The target is the ribonuclease P protein component from Paludibacter.

Target sequence: MSNTGLSFPKKEHLTGEIRVKRLFTEGQSFLAYPLRVVFLPDEPREIPLQALFSVPKRRFKRANKRNLLKRRMREAFRLHKSSLTGVLSQKALTIDVAFTYVANEPIAFSVIERKMIEALNILKEKAV

Starting nanobody, numbered sequentially along the chain: QVQLVESGGGLVQAGGSLRLSCAASGSISTAVIAGWYRQAPGKQRELVAAIYRSGRIKYADSVKGRFTLSRDNAKNTVYLQMNSLKPEDTAVYYCNVILGSSYWGQGTQVTVSS

The two are predicted to dock like this:
């Protein structure tokens, strides 16, 4: 059963060509393998944490595999993002973030979840 | 790595003024955020004032009208002018600058006596 703190509504999806371009042009990155994370802090907006998820076509040719891996990353994010969104609101800060899958094989959800937790903690340490 | 050095704290009577300075070891002109947070004993660190890259400034409600944040990019320094000080303003004040990563100063004590 999910609650409001564990959902990933459309308003938390990072969209928009200008915002995404800024993220990849100005953002900083780190690796929590299999996740490459690019992030950009910004002044506070209504939604303090917005994310996008990417699986490169060159690594996975079939769309169903890419969609599976995107779903795994989104689910891990949904389950664990709330601590970060709380501190961002308290600090009057927004983060835009992109998670890119960089392994050449599908990795189990439990591993993706552990590395997502690690990535979210690194985001707290680096940007807050 | 950026180092931040706060100065200007001290003891002052209620109604008095202090000016805090935060000198950065490098350029802060592209900082996404530069500002001040404070922490009183037994309380969580809270926002006091922050200036964003856009030039917009956010103040905590408790300090609006009394505190003024400014930034001098030529000196790589952020200032907090604190007027009409109250005992409730007593805290350690920390400078924060975000330049990709977040950097914090060591803090400067402000004590306001009645």
């Amino acid at each position: 059963m999910s609650n409001t703190g564990l959902s990933f509504p459309k308003k938390e999806h990072l969209t928009g060509e200008i915002r995404v371009k800024r993220l990849f042009t100005e953002g900083q990155s780190f690796l929590a393998y299999p996740l490459r994370v690019v992030f950009l802090p910004d002044e506070p907006r209504e939604i303090p944490l917005q994310a996008l998820f990417s699986v490169p076509k060159r690594r996975f040719k079939r769309a169903n595999k890419r969609n599976l891996l995107k779903r795994r990353m989104r689910e891990a994010f949904r389950l664990h993002k709330s601590s970060l969104t709380g501190v961002l609101s308290q600090k009057a800060l927004t983060i835009d973030v992109a998670f890119t899958y960089v392994a050449n094989e599908p990795i189990a959800f439990s591993v993706i979840e552990r590395k997502m937790i690690e990535a979210l903690n690194i985001l707290k340490e680096k940007a807050v | 790595q950026v180092q931040l050095v706060e100065s200007g704290g001290g003891l002052v009577q209620a109604g008095g003024s202090l000016r805090l300075s935060c000198a950065a070891s490098g350029s802060i002109s592209t900082a996404v955020i530069a500002g001040w947070y404070r922490q009183a004993p037994g309380k969580q660190r809270e926002l006091v004032a922050a200036i964003y890259r856009s030039g917009r400034i956010k103040y905590a409600d408790s300090v609006k009208g009394r505190f003024t944040l400014s930034r001098d990019n030529a000196k790589n320094t952020v200032y907090l002018q604190m007027n009409s000080l109250k005992p409730e303003d007593t805290a350690v004040y920390y400078c924060n600058v975000i330049l990709g990563s977040s950097y914090w100063g060591q803090g400067t004590q402000v004590t306001v006596s009645s």

Nothing here was measured in the lab: all structures and effects on binding are model predictions.

## Position 52

What happens when the binder's CDR2 takes the mutation Y52F? It is predicted to be tolerated. Phe52 keeps the tyrosine's contacts with target Glu43 and Pro44 but loses its hydrogen bond to the backbone of Ala92, so the hydroxyl appears dispensable. With nothing gained, the starting design remains the parent.

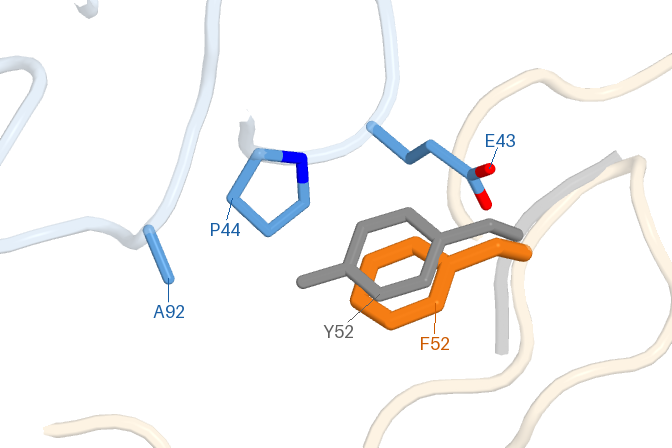
Y52F beside target Glu43, Pro44 and Ala92, with the old side chain gray, the new one orange and target residues blue. The close-ups each come from a single predicted structure, whose polar contacts are dashed; the text follows the consensus of the predictions, so the two can differ.

## Position 96

How does N96G, at the base of CDR3, fare? It is predicted to diminish binding sharply, and is dropped. Asn96 only grazes target Lys91, yet with glycine the model finds no reliable placement for the nanobody. So faint a contact hardly explains this; glycine's flexibility may loosen the loop.

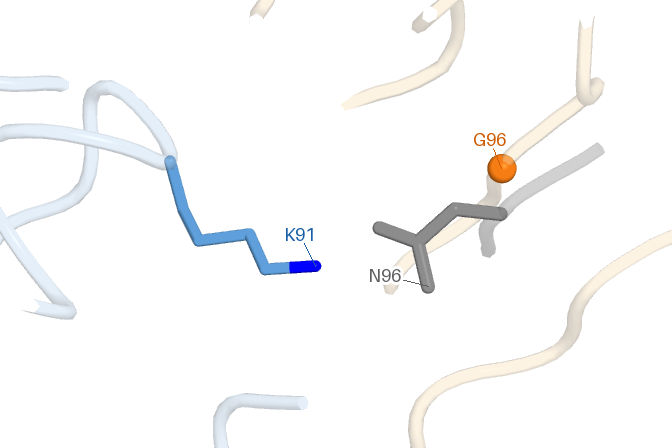
N96G beside target Lys91.

## Position 99

What does L99Y do in CDR3? This mutation is predicted to be damaging, so leucine stays. Leu99 just brushes target Gln28, and the larger tyrosine finds no lasting partner on the target. The contacts offer little explanation for the decline.

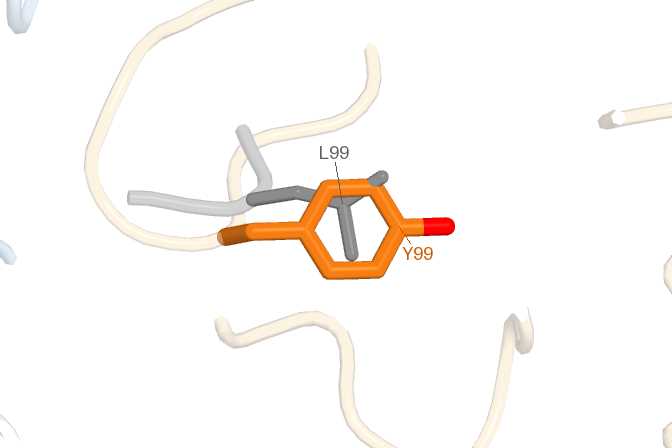
L99Y, with no target residue near enough to draw.

## Position 102

What follows from S102R, further along CDR3? A large loss of binding is predicted, and the parent is kept. Ser102 lies against the end of the target chain, touching Ala127 and Val128 and hydrogen bonding to the backbones of Lys126 and Val128. The arginine variant has no dependable binding mode, probably because a long, positive side chain cannot fit this close approach.

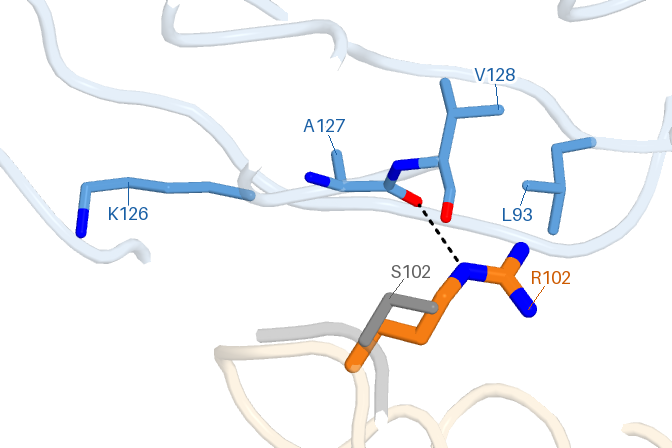
S102R with target Leu93, Lys126, Ala127 and Val128.

## Position 32

What is the effect of V32F in CDR1? It is predicted to boost binding, and this variant becomes the parent. Val32 touches target Pro41 and Asp42, whereas Phe32 rests against Gln28, Leu40 and Pro41. The broad ring plausibly covers this partly nonpolar strand surface better.

Other binder residues adjust. Ile98 trades target Pro41 for Ala127, the backbone of Arg45 replaces Gln44 in hydrogen bonding to target Gln90, and Arg53 is no longer near the like charge of target Arg22.

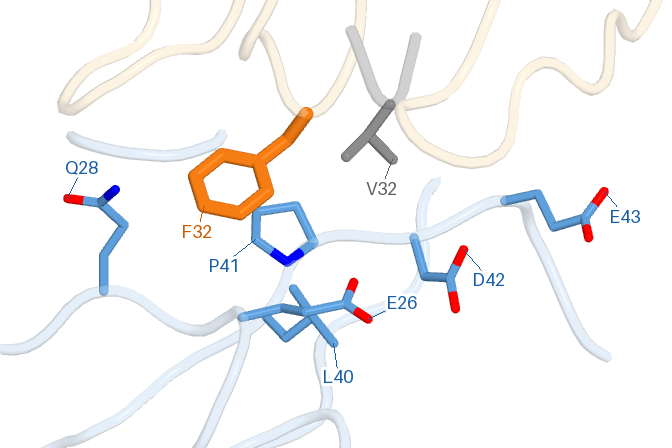
V32F with target Gln28, Leu40, Pro41, Asp42 and their neighbors.

## Position 100

How does the parent respond to G100F in CDR3? Binding is predicted to be essentially unchanged, and the mutation is not adopted. Like the glycine, Phe100 only skims target Gln28 and Lys126, so the ring finds no surface to settle on in this variant. Binder Lys58 picks up a contact with target Pro44, to no evident benefit.

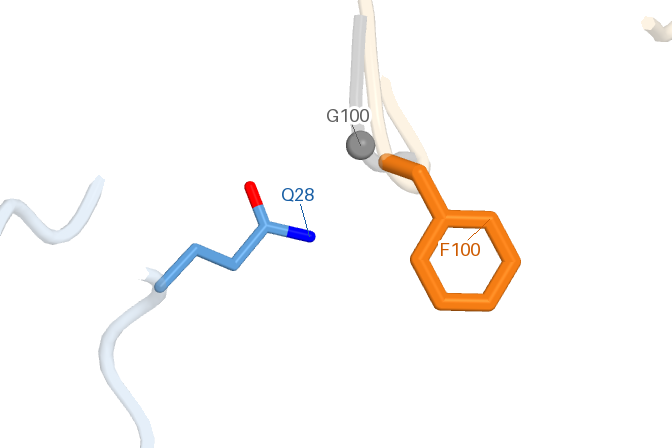
G100F beside target Gln28.

## Position 33

What comes of I33K in CDR1? It is predicted to be severely damaging and is set aside. Ile33 makes a hydrophobic contact with target Leu93, while the lysine variant cannot be placed on the target with confidence. A positive charge is likely a poor match for that leucine, especially with target Lys91 nearby.

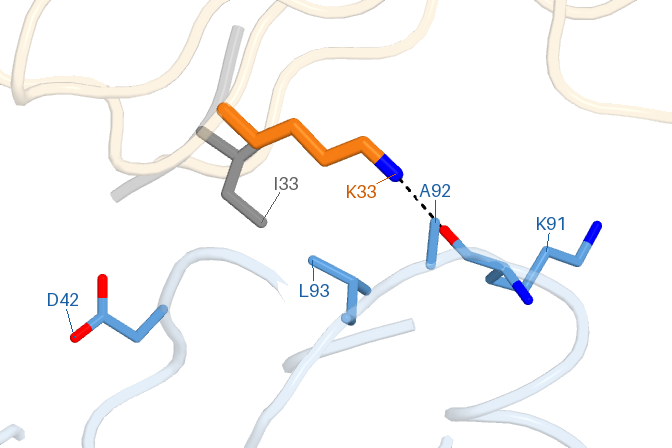
I33K with target Asp42, Lys91, Ala92 and Leu93.

## Position 98

What does I98L change in CDR3? The swap is predicted to be advantageous, and it joins V32F in the parent. Ile98 is in steady contact only with target Ala127, but Leu98 also reaches Pro41 and Leu93. Leucine branches farther from the backbone, which seems to suit this nonpolar patch. Binder Gly100 also gains a backbone hydrogen bond to target Gln28, although Arg53 again sits near target Arg22.

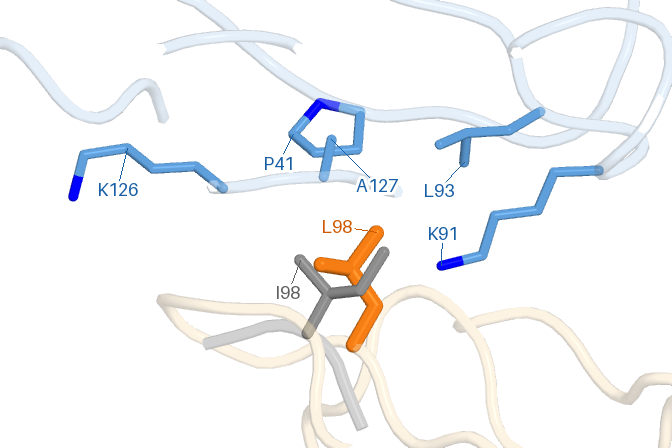
I98L with target Pro41, Lys91, Leu93, Lys126 and Ala127.

## Position 102 with lysine

How does S102K turn out? It is predicted to diminish binding greatly, so serine is retained. In this parent Ser102 hydrogen bonds to target Lys91 as well as holding Lys126, Ala127 and Val128. Lysine, like arginine, leaves the complex without a trustworthy arrangement. Both are long and positive, and probably ill suited to a tight spot between target lysines.

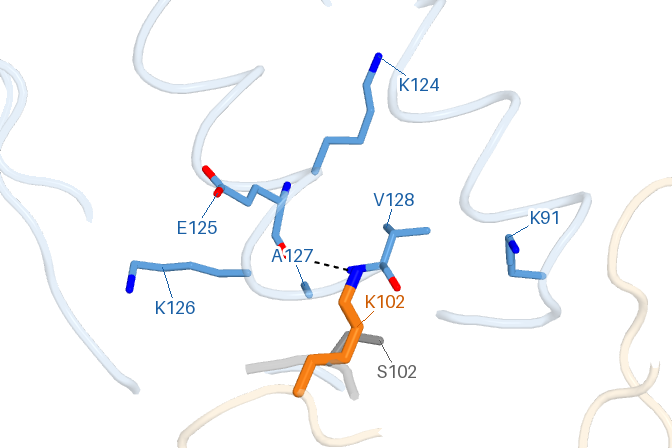
S102K with target Lys91 and the stretch from Lys124 to Val128.

## Position 33 with proline

What about I33P? The prediction is a steep drop in binding, and the variant is discarded. Ile33 lies against target Lys91 and Leu93, whereas Pro33 meets Pro41 as the whole nanobody shifts. Binder Ala31 gains target Glu26, and Phe32 gains Gly27 and Gln28, but framework Tyr37 and Arg45 lose their hold on target Lys91 and Gln90. Taken with I33K, this suggests that isoleucine's nonpolar reach toward Leu93 helps set the binder's position.

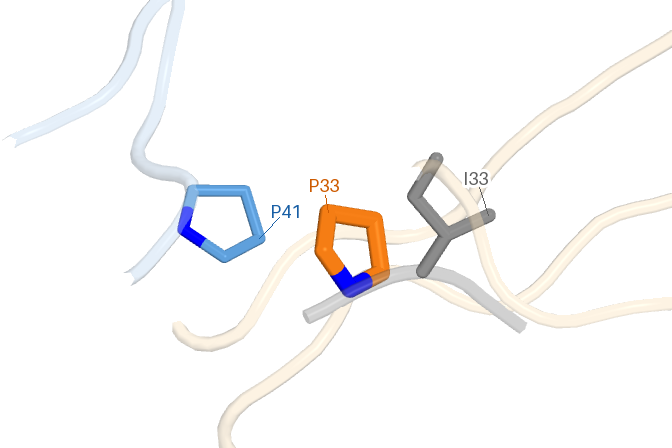
I33P beside target Pro41, with the old binder laid onto the new pose.

## Position 56

What does R56Y mean for CDR2? It is predicted to be tolerated, without a gain that would change the parent. Arg56 both leans on target Glu43 and forms a salt bridge with it; Tyr56 keeps only the packing. The charge pair seems to add little beyond what the ring can supply, perhaps because water weakens exposed salt bridges.

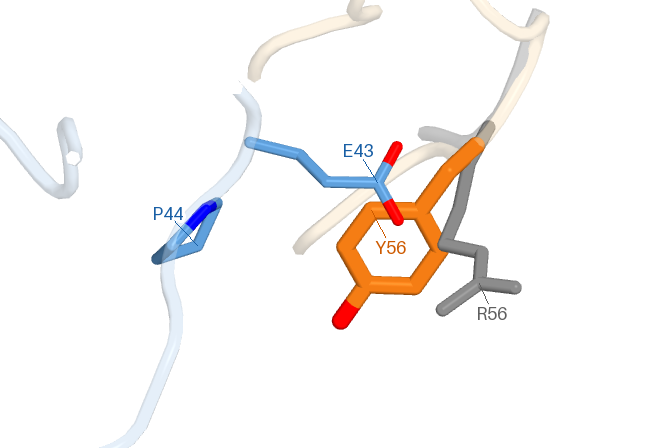
R56Y with target Glu43 and Pro44.

## Position 101

How does S101Y play out in CDR3? Predicted binding stays about level, and serine remains. Ser101 scarcely meets target Lys126, while Tyr101 lies against both Glu125 and Lys126. There is room for a ring, but covering these flexible, charged residues apparently earns little.

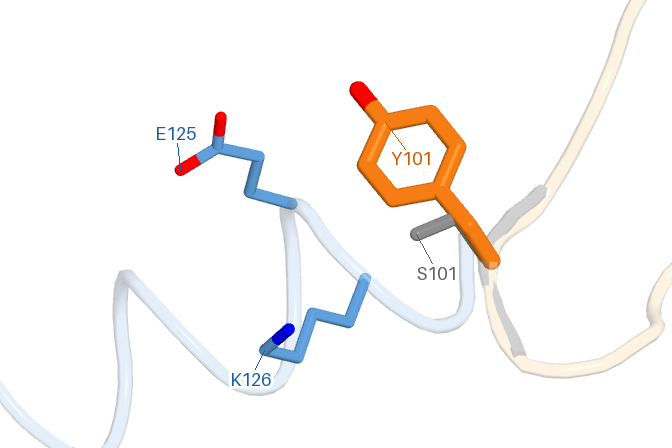
S101Y with target Glu125 and Lys126.

## Position 100 alongside Leu98

What does G100F do in a parent that carries Leu98? Here it is predicted to boost binding, and it is carried forward. Gly100 offers a backbone hydrogen bond to target Gln28, whereas Phe100 spreads across Gly27, Gln28, Phe39, Leu40 and Pro41, a largely nonpolar surface suited to an aromatic ring. The earlier, neutral G100F variant differs only in having Ile98, so leucine probably positions the loop to let the ring land.

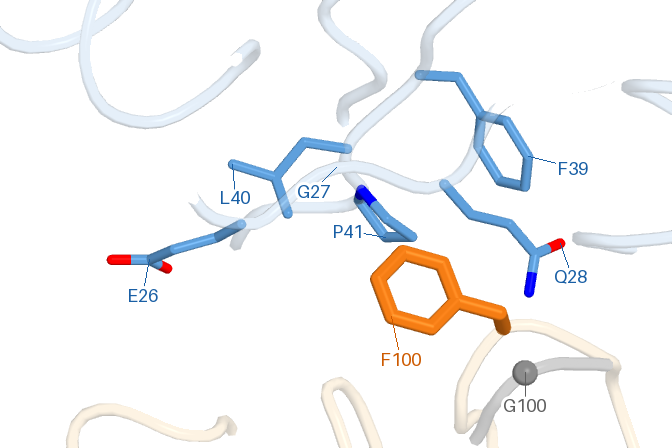
G100F with target Glu26 to Gln28 and Phe39 to Pro41.

## Position 98 with arginine

What results from L98R? It is predicted to be highly damaging, and the parent stands. Leu98 nestles among target Pro41, Leu93 and Ala127, and with arginine no convincing complex emerges. These nonpolar residues offer a charged group no partner, so burying one here is likely costly.

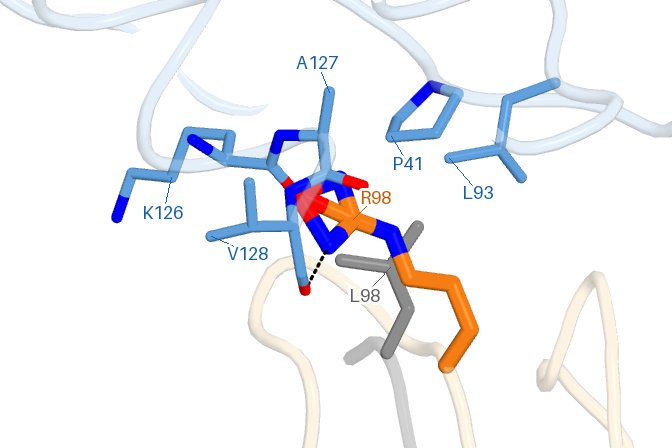
L98R with target Pro41, Leu93 and Lys126 to Val128.

## Position 98 with proline

How does L98P compare with the parent? Binding is predicted to diminish drastically, so leucine is kept. Leu98's contacts with target Pro41, Leu93 and Ala127 again give way to an uncertain placement. Proline is uncharged, but probably too short to fill the patch, and it may distort the CDR3 backbone.

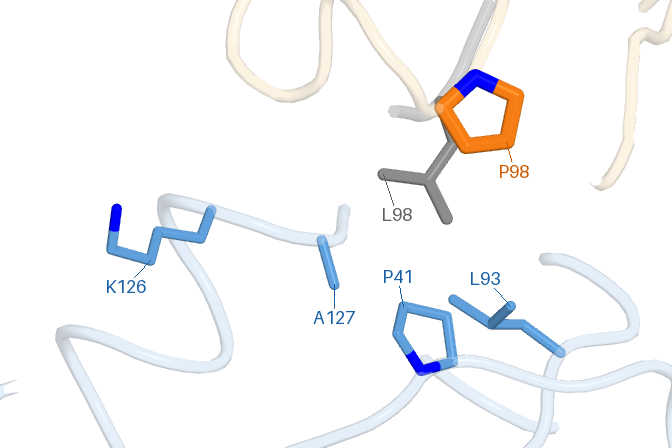
L98P with target Pro41, Leu93, Lys126 and Ala127, the variant laid onto the parent's pose.

## Position 99 with phenylalanine

What is the outcome of L99F? The mutation is predicted to diminish binding and is left out. Leucine and phenylalanine alike make only glancing contact with target Pro41, but in the variant binder Leu98 and Ser102 both lose target Ala127. Since tyrosine is also unfavorable, a ring here may disturb the loop without offering contacts of its own.

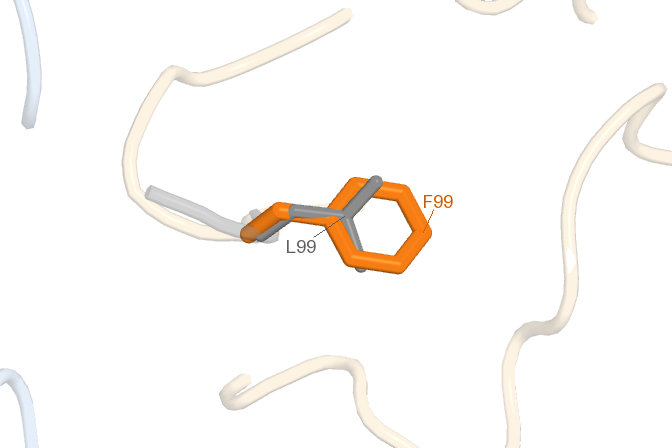
L99F, with no target residue within drawing range.

## Position 101 with proline

Where does S101P leave the design? It is predicted to be very damaging, and is not taken up. Proline, like serine, hardly reaches target Lys126, but its neighbors change. Binder Phe100 leaves target Gly27 and Gln28 and gains Lys126 and Ala127, while Leu98 loses target Pro41. Because tyrosine is tolerated here, the likely cause is proline's backbone constraint rather than side-chain size.

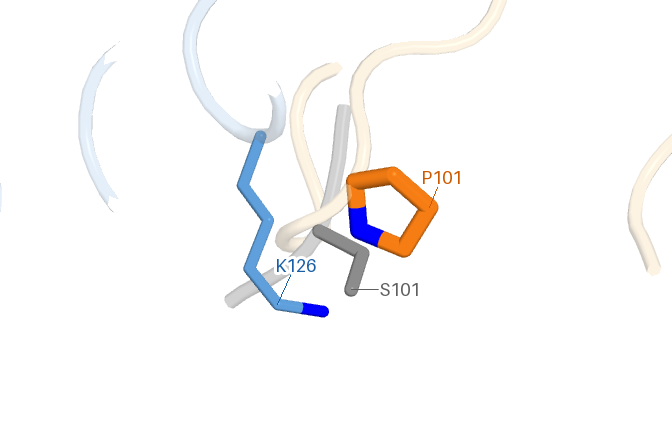
S101P beside target Lys126.

## The resulting design

The best design overall carries V32F, I98L and G100F. It is predicted to bind far better than the starting nanobody, with a confidently modelled interface.

Final sequence: QVQLVESGGGLVQAGGSLRLSCAASGSISTAFIAGWYRQAPGKQRELVAAIYRSGRIKYADSVKGRFTLSRDNAKNTVYLQMNSLKPEDTAVYYCNVLLFSSYWGQGTQVTVSS

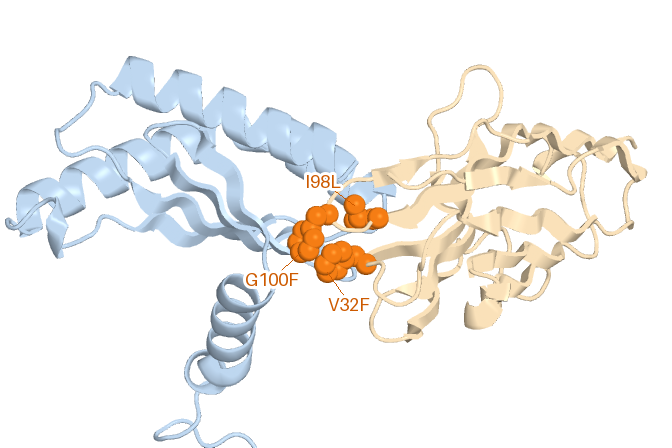
The whole final complex, with the target pale blue, the binder pale orange and the side chains that differ from the start as orange spheres.

## What this target wants from a binder

The predictions favor hydrophobic side chains around target Pro41 and Leu93. Binder Phe32 and Phe100 cover the strand surface at Leu40 and Pro41, Ile33 meets Lys91 and Leu93, and Leu98 links Pro41, Leu93 and Ala127. Shape and context matter: leucine outdoes isoleucine at 98, and the ring at 100 helps only once that leucine is present.

Around this core, they favor a small polar serine at 102 and asparagine at 96, both hydrogen bonded to target Lys91 in the final model. Framework Tyr37, Gln44, Arg45 and Trp104 add hydrogen bonds to target Gln90, Lys91 and Val128, and binder Arg53 pairs with target Glu26, though none of these binder residues was varied. There is more freedom at 52, 56 and 101, where the aromatic replacements tried are predicted to be neutral.

The predictions argue against long positive side chains at 33, 98 and 102, proline at 33, 98 and 101, glycine at 96, and aromatic rings at 99. Even positions with little target contact deserve care, probably because they shape the CDR3 loop that presents Leu98, Phe100 and Ser102.